# Redesigning a nanobody against a Legionella phosphotransferase family protein

The target is a phosphotransferase enzyme family protein from Legionella.

Target sequence: MISCGDVTLRHLFKEKVDPALLNTGVLNYTKIQRTVENKLPKLIALNIPDWRIGKIPLLYHGLIEQEEFLISDGLSKEEITALKNAYEFCTTLCKSLSKYQISETMNHCDFQDNNMVLNQKTGNISIIDWGETVITHPFLSLSGCLWNITYFHEIKPSDKIYEDFQRQWISPWLDMHQERDLLDALKITTQLTGIFAALGYKRMYVATMAQTRTVQQEHPGSVAGCLRSFLTESRLA

Starting nanobody: QVQLQESGGGLVQAGGSLRLSCAASGSGFSILAPTWYRQAPGKQREWVATMNTNDVTAYASSVEGRFTLSRDNAKNTVYLQMNSLKPEDTAVYYCNLVFMGNGYWGQGTQVTVSS

Modelled complex:
Amino acid sequence: MISCGDVTLRHLFKEKVDPALLNTGVLNYTKIQRTVENKLPKLIALNIPDWRIGKIPLLYHGLIEQEEFLISDGLSKEEITALKNAYEFCTTLCKSLSKYQISETMNHCDFQDNNMVLNQKTGNISIIDWGETVITHPFLSLSGCLWNITYFHEIKPSDKIYEDFQRQWISPWLDMHQERDLLDALKITTQLTGIFAALGYKRMYVATMAQTRTVQQEHPGSVAGCLRSFLTESRLA
Amino acid sequence: QVQLQESGGGLVQAGGSLRLSCAASGSGFSILAPTWYRQAPGKQREWVATMNTNDVTAYASSVEGRFTLSRDNAKNTVYLQMNSLKPEDTAVYYCNLVFMGNGYWGQGTQVTVSS
Repeated sequence: MISCGDVTLRHLFKEKVDPALLNTGVLNYTKIQRTVENKLPKLIALNIPDWRIGKIPLLYHGLIEQEEFLISDGLSKEEITALKNAYEFCTTLCKSLSKYQISETMNHCDFQDNNMVLNQKTGNISIIDWGETVITHPFLSLSGCLWNITYFHEIKPSDKIYEDFQRQWISPWLDMHQERDLLDALKITTQLTGIFAALGYKRMYVATMAQTRTVQQEHPGSVAGCLRSFLTESRLA
Repeated sequence: QVQLQESGGGLVQAGGSLRLSCAASGSGFSILAPTWYRQAPGKQREWVATMNTNDVTAYASSVEGRFTLSRDNAKNTVYLQMNSLKPEDTAVYYCNLVFMGNGYWGQGTQVTVSS
């Protein structure tokens, strides 16, 4: 599949992120998201999971009730109690996000520069590894990508370049929405990212449970870590 | 990739003060939501304090008003100022950098408060 001359953006960014190149990859992705907005019944018929924001509170509740699993993944009983107490915060965030009426669409679930491939001959950037796709709020992909650039490229949320990414990545929605509302929605999706990522890891744990190498064996504690990120948001609310 | 170093623990009399530090280093470093936990002998680890990137802080009710969390972004260091210490504050204090997936933990620093 990868031809001679293909390279991931993560590889190109080893020394430094190229903002223009990253923005191009994100723009290619958001165009796909906008195109798919009116095709959700087709995606559901293909068994793409429906994790739209209205369903997130129920999915969250189902996850945090699995106490033996959560302990096995590294959460303490105190943390599980705190997550149960944070249910109303989860519900409040989802309701607040929904009022902006941003159309929900497909979400890659692992959208980051290591899944963006530059064809060096043509200059085209392709998005790869769509196998975990769900239907949900489009900005959850952007929040996940922002998390990845802070982790892999030492870009802090307080840096000007981070703010520039936020503004550029929401810009495809300026046709229907005010920038302030889009930035507020992005903030809310950033606060929800821990729940969304935890659900994603849990889905992969279950899907590989009968295999010789499970996702839980390769990524132990990932559900717990994602839920801790949500706890941090809840505690600061 | 990220290395966390706690320091500043020690023995102090009730009513005294200590300042804990958590310095982060290494390639790929980021302090997104620095968090302090503590674990007393025979007890489960408990949350103490958290800060976000906008310097908004939250504290466990048992320490609120006595402990103050701050950061120095130039040094990638987080501080926990502990005032009016009580014997029940005796514990190993851990700094944690919360990331999606696995977080990073320091080795801990012992705080002992004598009556």

Every structure and binding effect described here is computed rather than measured.

## Round 1: S30→D + N102→V

Does binding get better or worse with S30→D + N102→V in the nanobody?

Prediction: Worse, most likely.

In CDR1, S30 only grazes target T150, whereas D30 forms a salt bridge with target K156. In CDR3, N102 brushes target P220 and G221, while V102 rests against target Y151. These plausible new contacts do not explain the loss. The starting nanobody remains the parent, the best design so far and the basis for the next round.

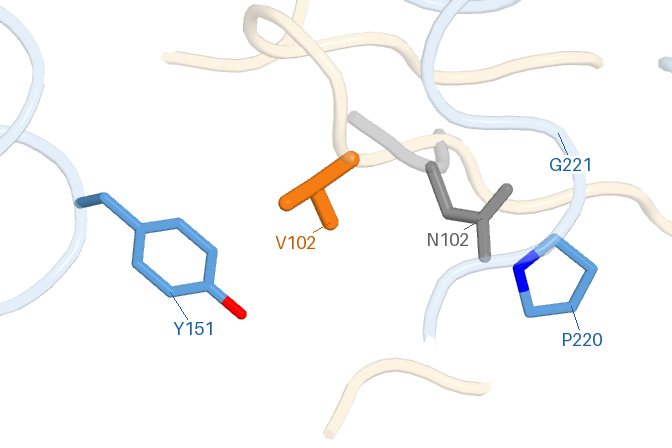
N102→V beside target Y151, P220 and G221, with the old side chain gray, the new one orange and target residues blue. Throughout, dashed lines are the polar contacts of just the one model drawn; the text follows the consensus of the predictions, so the two can differ.

## Round 2: L32→R + F99→Y

Gain, loss or no change from L32→R + F99→Y?

Prediction: Loss.

L32 in CDR1 hardly reaches target W147 and T150, and arginine adds a hydrogen bond to T150. At CDR3 position 99, either ring lies against target W147 and Y151. Putting a charge near this aromatic surface may cost more than the bond repays, but neither replacement is tested alone. Both are dropped.

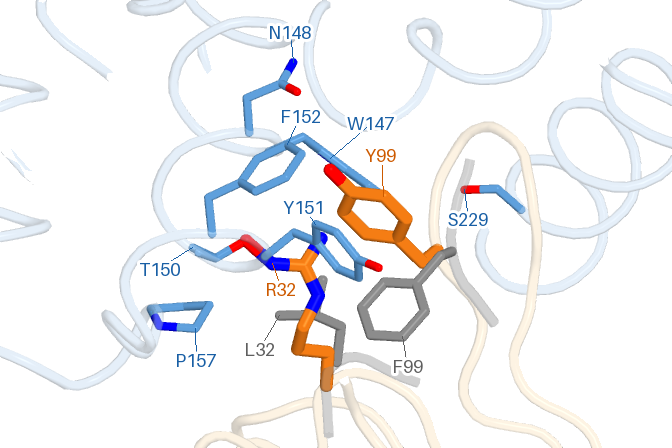
L32→R + F99→Y near target W147, T150 and Y151.

## Round 3: G28→H + N52→I

Is G28→H + N52→I a good idea or a bad one for binding?

Prediction: A bad idea; binding drops sharply.

In the parent, the backbone of G28 in CDR1 hydrogen-bonds to target E154, and N52 in CDR2 sits against target L236. The variant cannot be placed reliably on the target, so its contacts are unknown. The parent stays.

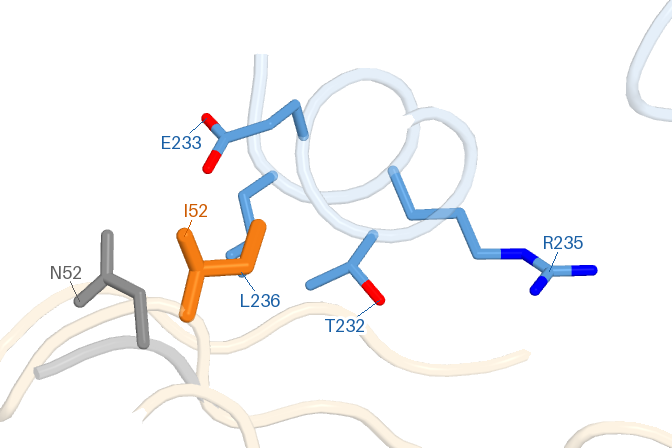
N52→I overlaid on the parent's pose, near target T232, R235 and L236.

## Round 4: G28→Q + N52→F

Which way does affinity move with G28→Q + N52→F?

Prediction: Steeply downward.

Again, no trustworthy binding arrangement emerges. Phenylalanine may be too bulky beside target L236, or glutamine may disturb the loop that meets target E154. The paired change cannot separate these possibilities, and neither replacement is kept.

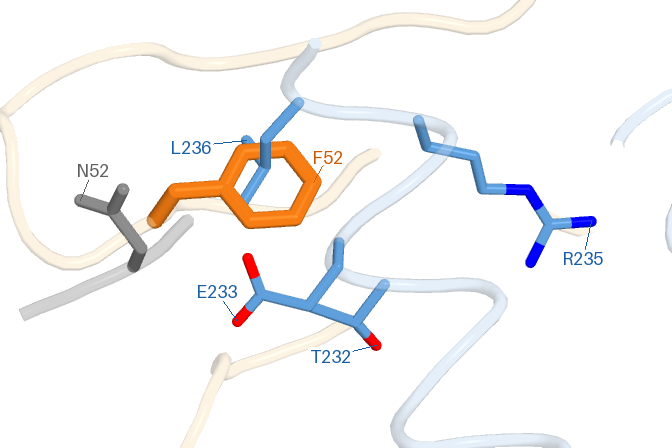
N52→F superimposed on the parent's pose, with target T232, R235 and L236.

## Round 5: G28→R + G103→D

Does G28→R + G103→D give better affinity than the parent has?

Prediction: Yes, better affinity.

R28 trades glycine's backbone bond to target E154 for a hydrogen bond to the backbone of target Y151, and lies along both residues. In CDR3, G103 has no consistent partner, but D103 forms a salt bridge with target R228. An acid plausibly suits this spot because the binder's positive R45 also sits near that arginine.

Binder F99 gains contact with target T150, while V98 loses its packing against target R228 and S229, and M100 against target C226. Either replacement could drive the gain, and both enter the new parent.

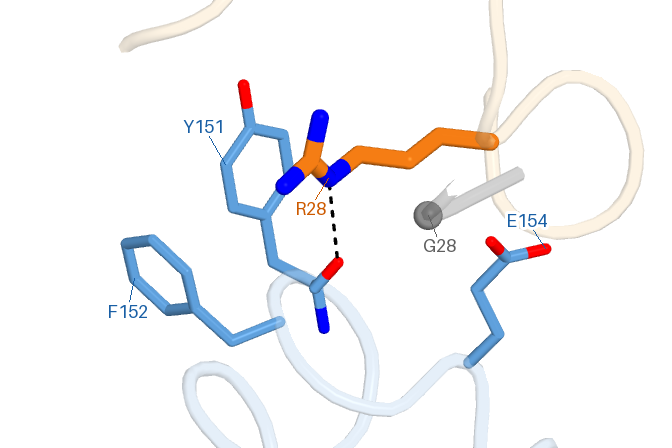
G28→R with target Y151, F152 and E154.

## Round 6: S30→R + I31→F

Is binding stronger or weaker with S30→R + I31→F?

Prediction: Weaker, most likely.

R30 merely swaps a glancing contact with target K156 for one with E154. Its CDR1 neighbor I31 nestles against target T150 and Y151, whereas F31 finds no lasting contact. Binder F99 also loses target T150. Lost packing is a likely cause, and the parent is unchanged.

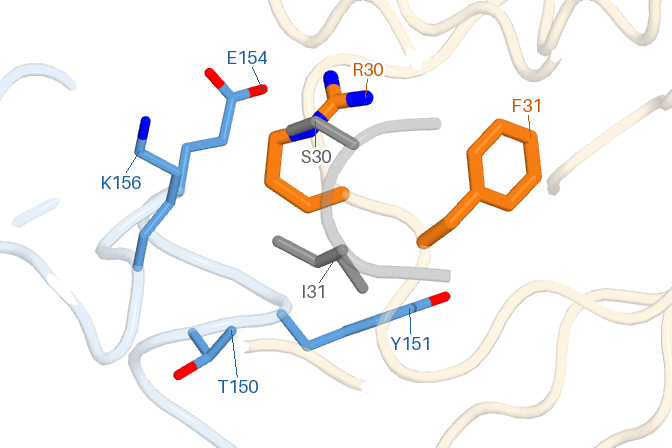
S30→R + I31→F near target T150, Y151, E154 and K156.

## Round 7: A58→S + F99→Q

Does A58→S + F99→Q bring a gain, a loss or no change?

Prediction: A loss.

In CDR2, A58 touches target L236, while serine instead hydrogen-bonds to the backbone of target R235. Q99 still meets target W147 and Y151 but gives up T150. Both replacements make a nonpolar contact residue polar, and glutamine probably matches the target's rings less well than phenylalanine does. Neither carries forward.

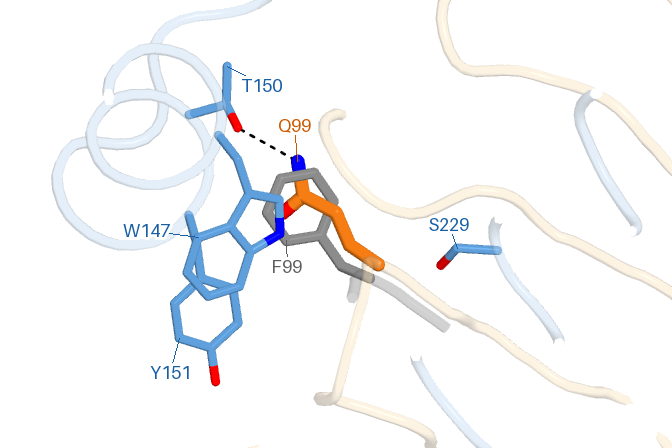
F99→Q beside target W147, T150 and Y151.

## Round 8: V98→H + F99→Y

How about V98→H + F99→Y: good or bad for binding?

Prediction: Good; affinity rises.

V98 in CDR3 contacts target G225. Histidine instead lies against target R228 and S229 and hydrogen-bonds to T232, using both its flat face and its polar edge. Y99 preserves phenylalanine's contacts with target W147, T150 and Y151. The new interactions belong to H98, but no variant isolates its effect. The pair joins the parent.

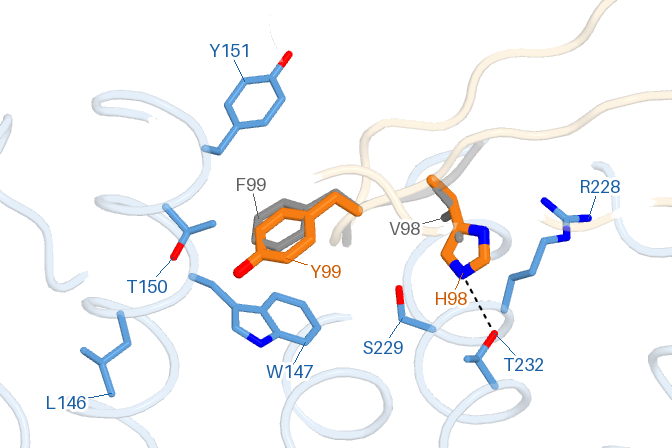
V98→H + F99→Y among target W147, Y151, R228, S229 and T232.

## Round 9: M100→L

In which direction does M100→L move affinity?

Prediction: Nowhere much; it stays about level.

M100 in CDR3 rests on target W147, and its backbone hydrogen-bonds to target C226 and S229. Leucine retains all of this and also touches target T193. A similarly sized hydrophobic side chain apparently serves equally well. The parent keeps methionine.

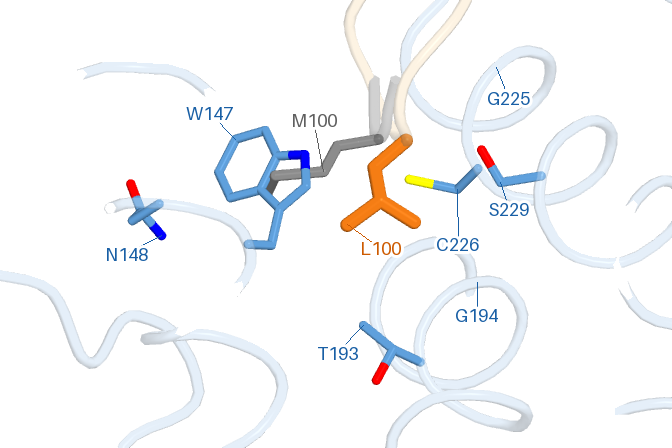
M100→L with target W147, T193, C226 and S229.

## Round 10: R28→E + I31→S

Does R28→E + I31→S improve on the parent's affinity?

Prediction: No, affinity is poorer.

E28 still touches target Y151 but loses the hydrogen bond to its backbone and the contact with target E154, which may repel the new acid. S31 stays against target T150 and Y151 and bonds to the T150 backbone, but lacks isoleucine's reach to target E154 and K156. Contacts gained elsewhere, including binder N54 against target P157, evidently do not compensate. The parent stands.

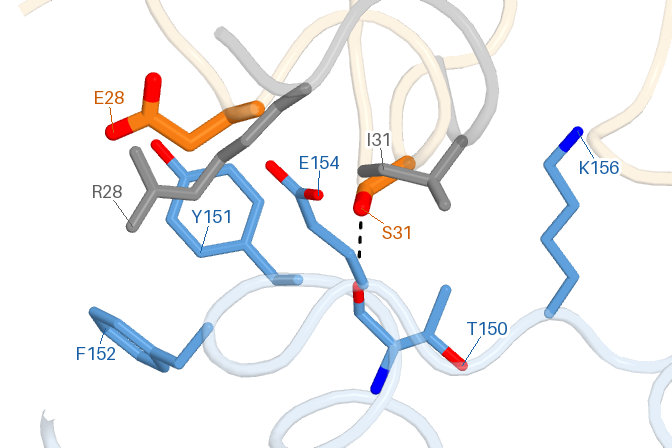
R28→E + I31→S beside target T150, Y151, E154 and K156.

## Round 11: T50→Y

Will binding be better or worse with T50→Y?

Prediction: Far worse, most likely.

T50 in CDR2 only skims target T232 and R235. Tyrosine presses against target T232 and L236, but binder H98 loses its hydrogen bond to T232, and the binder's framework W105 loses contact with target R228. The large ring seems to gain its place at the expense of nearby interactions. Threonine stays.

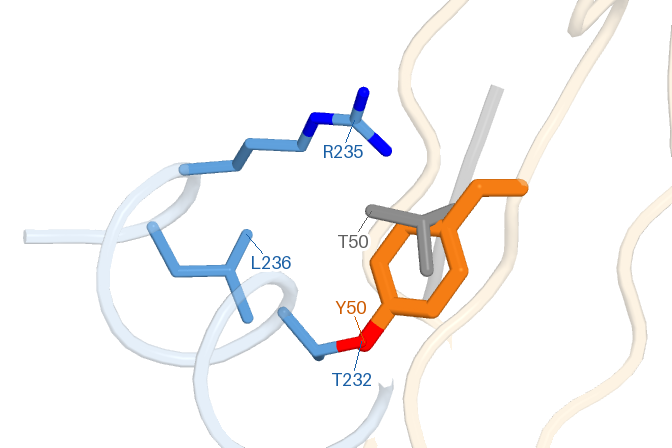
T50→Y next to target T232, R235 and L236.

## Round 12: R28→I + T50→Q

Gain, loss or no change with R28→I + T50→Q?

Prediction: A large loss.

I28 still contacts target Y151, but its side chain cannot hydrogen-bond, and it no longer reaches target E154. Q50 bonds to target T232 and lies against it and R235. Despite those additions, a larger residue at binder position 50 again accompanies a steep fall, although losing arginine may also contribute. Both replacements are discarded.

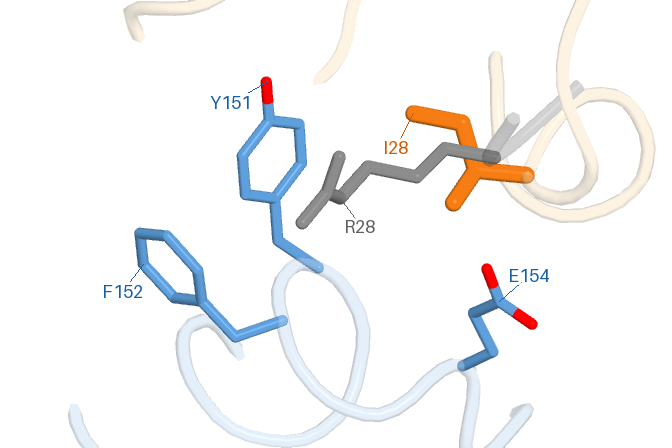
R28→I near target Y151, F152 and E154.

## Round 13: N52→Y + Y99→E

N52→Y + Y99→E: good idea or bad idea?

Prediction: Bad idea; binding falls a long way.

The parent's N52 meets target L236, and its Y99 meets target W147, T150 and Y151. The variant has no dependable placement to compare. Glutamate would put a charge against aromatic rings, and tyrosine may crowd the target helix carrying L236, but both explanations are conjecture. The parent is retained.

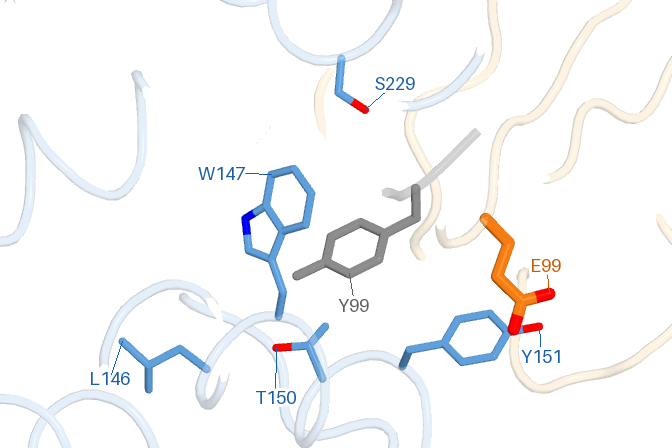
Y99→E laid over the parent's pose, with target W147, T150 and Y151.

## Round 14: N102→F

Where does affinity go with N102→F?

Prediction: Upward.

In this parent, N102 touches and hydrogen-bonds to target Y151. Phenylalanine gives up the bond but spreads across target W147, Y151 and F152. Broader aromatic packing probably explains the gain, since the smaller valine in round 1's losing pair reaches only Y151. Binder M100 also gains packing against target G194 and C226, and binder R45 bonds to the backbone of target G74. F102 is kept.

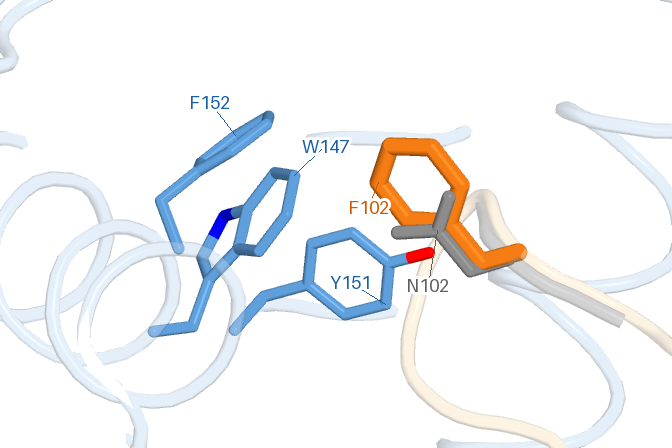
N102→F with target W147, Y151 and F152.

## What this target wants

The best design carries G28→R + V98→H + F99→Y + N102→F + G103→D. It is predicted to bind far better than the starting nanobody, with a confidently modelled interface.

Final sequence: QVQLQESGGGLVQAGGSLRLSCAASGSRFSILAPTWYRQAPGKQREWVATMNTNDVTAYASSVEGRFTLSRDNAKNTVYLQMNSLKPEDTAVYYCNLHYMGFDYWGQGTQVTVSS

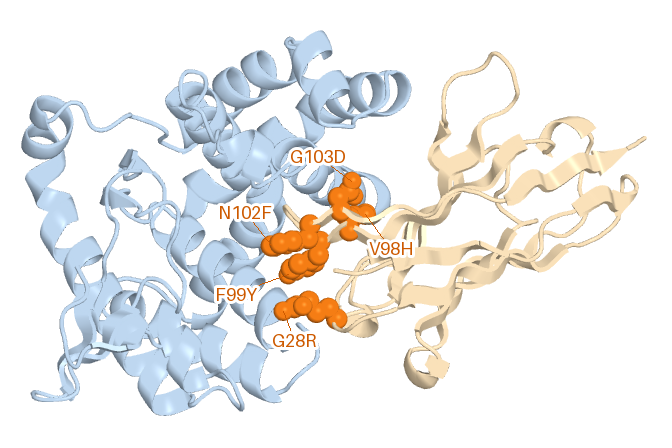
The whole final complex, with the target pale blue, the binder pale orange and side chains that differ from the start as orange spheres.

The predictions favor a CDR3 that covers the target's aromatic patch around W147 and Y151, with rings at binder positions 99 and 102 and methionine or leucine at 100. Facing the target helix bearing R228 and T232, they favor polar partners: a hydrogen-bonding histidine at 98 and an acid at 103. In CDR1, they prefer R28 and I31 against target Y151 and E154. Of the retained replacements, only N102→F is tested alone.

The binder's unchanged framework supports the modelled interface, with Y37 and R45 engaging target E79, W47 against target R235, and W105 against target R228.

The predictions disfavor enlarging binder T50. On evidence from paired replacements only, they also disfavor bulky hydrophobic or aromatic residues at 52, glutamine or glutamate at 99, and giving up R28 or I31. An added contact is no guarantee of better predicted binding, so check what it displaces.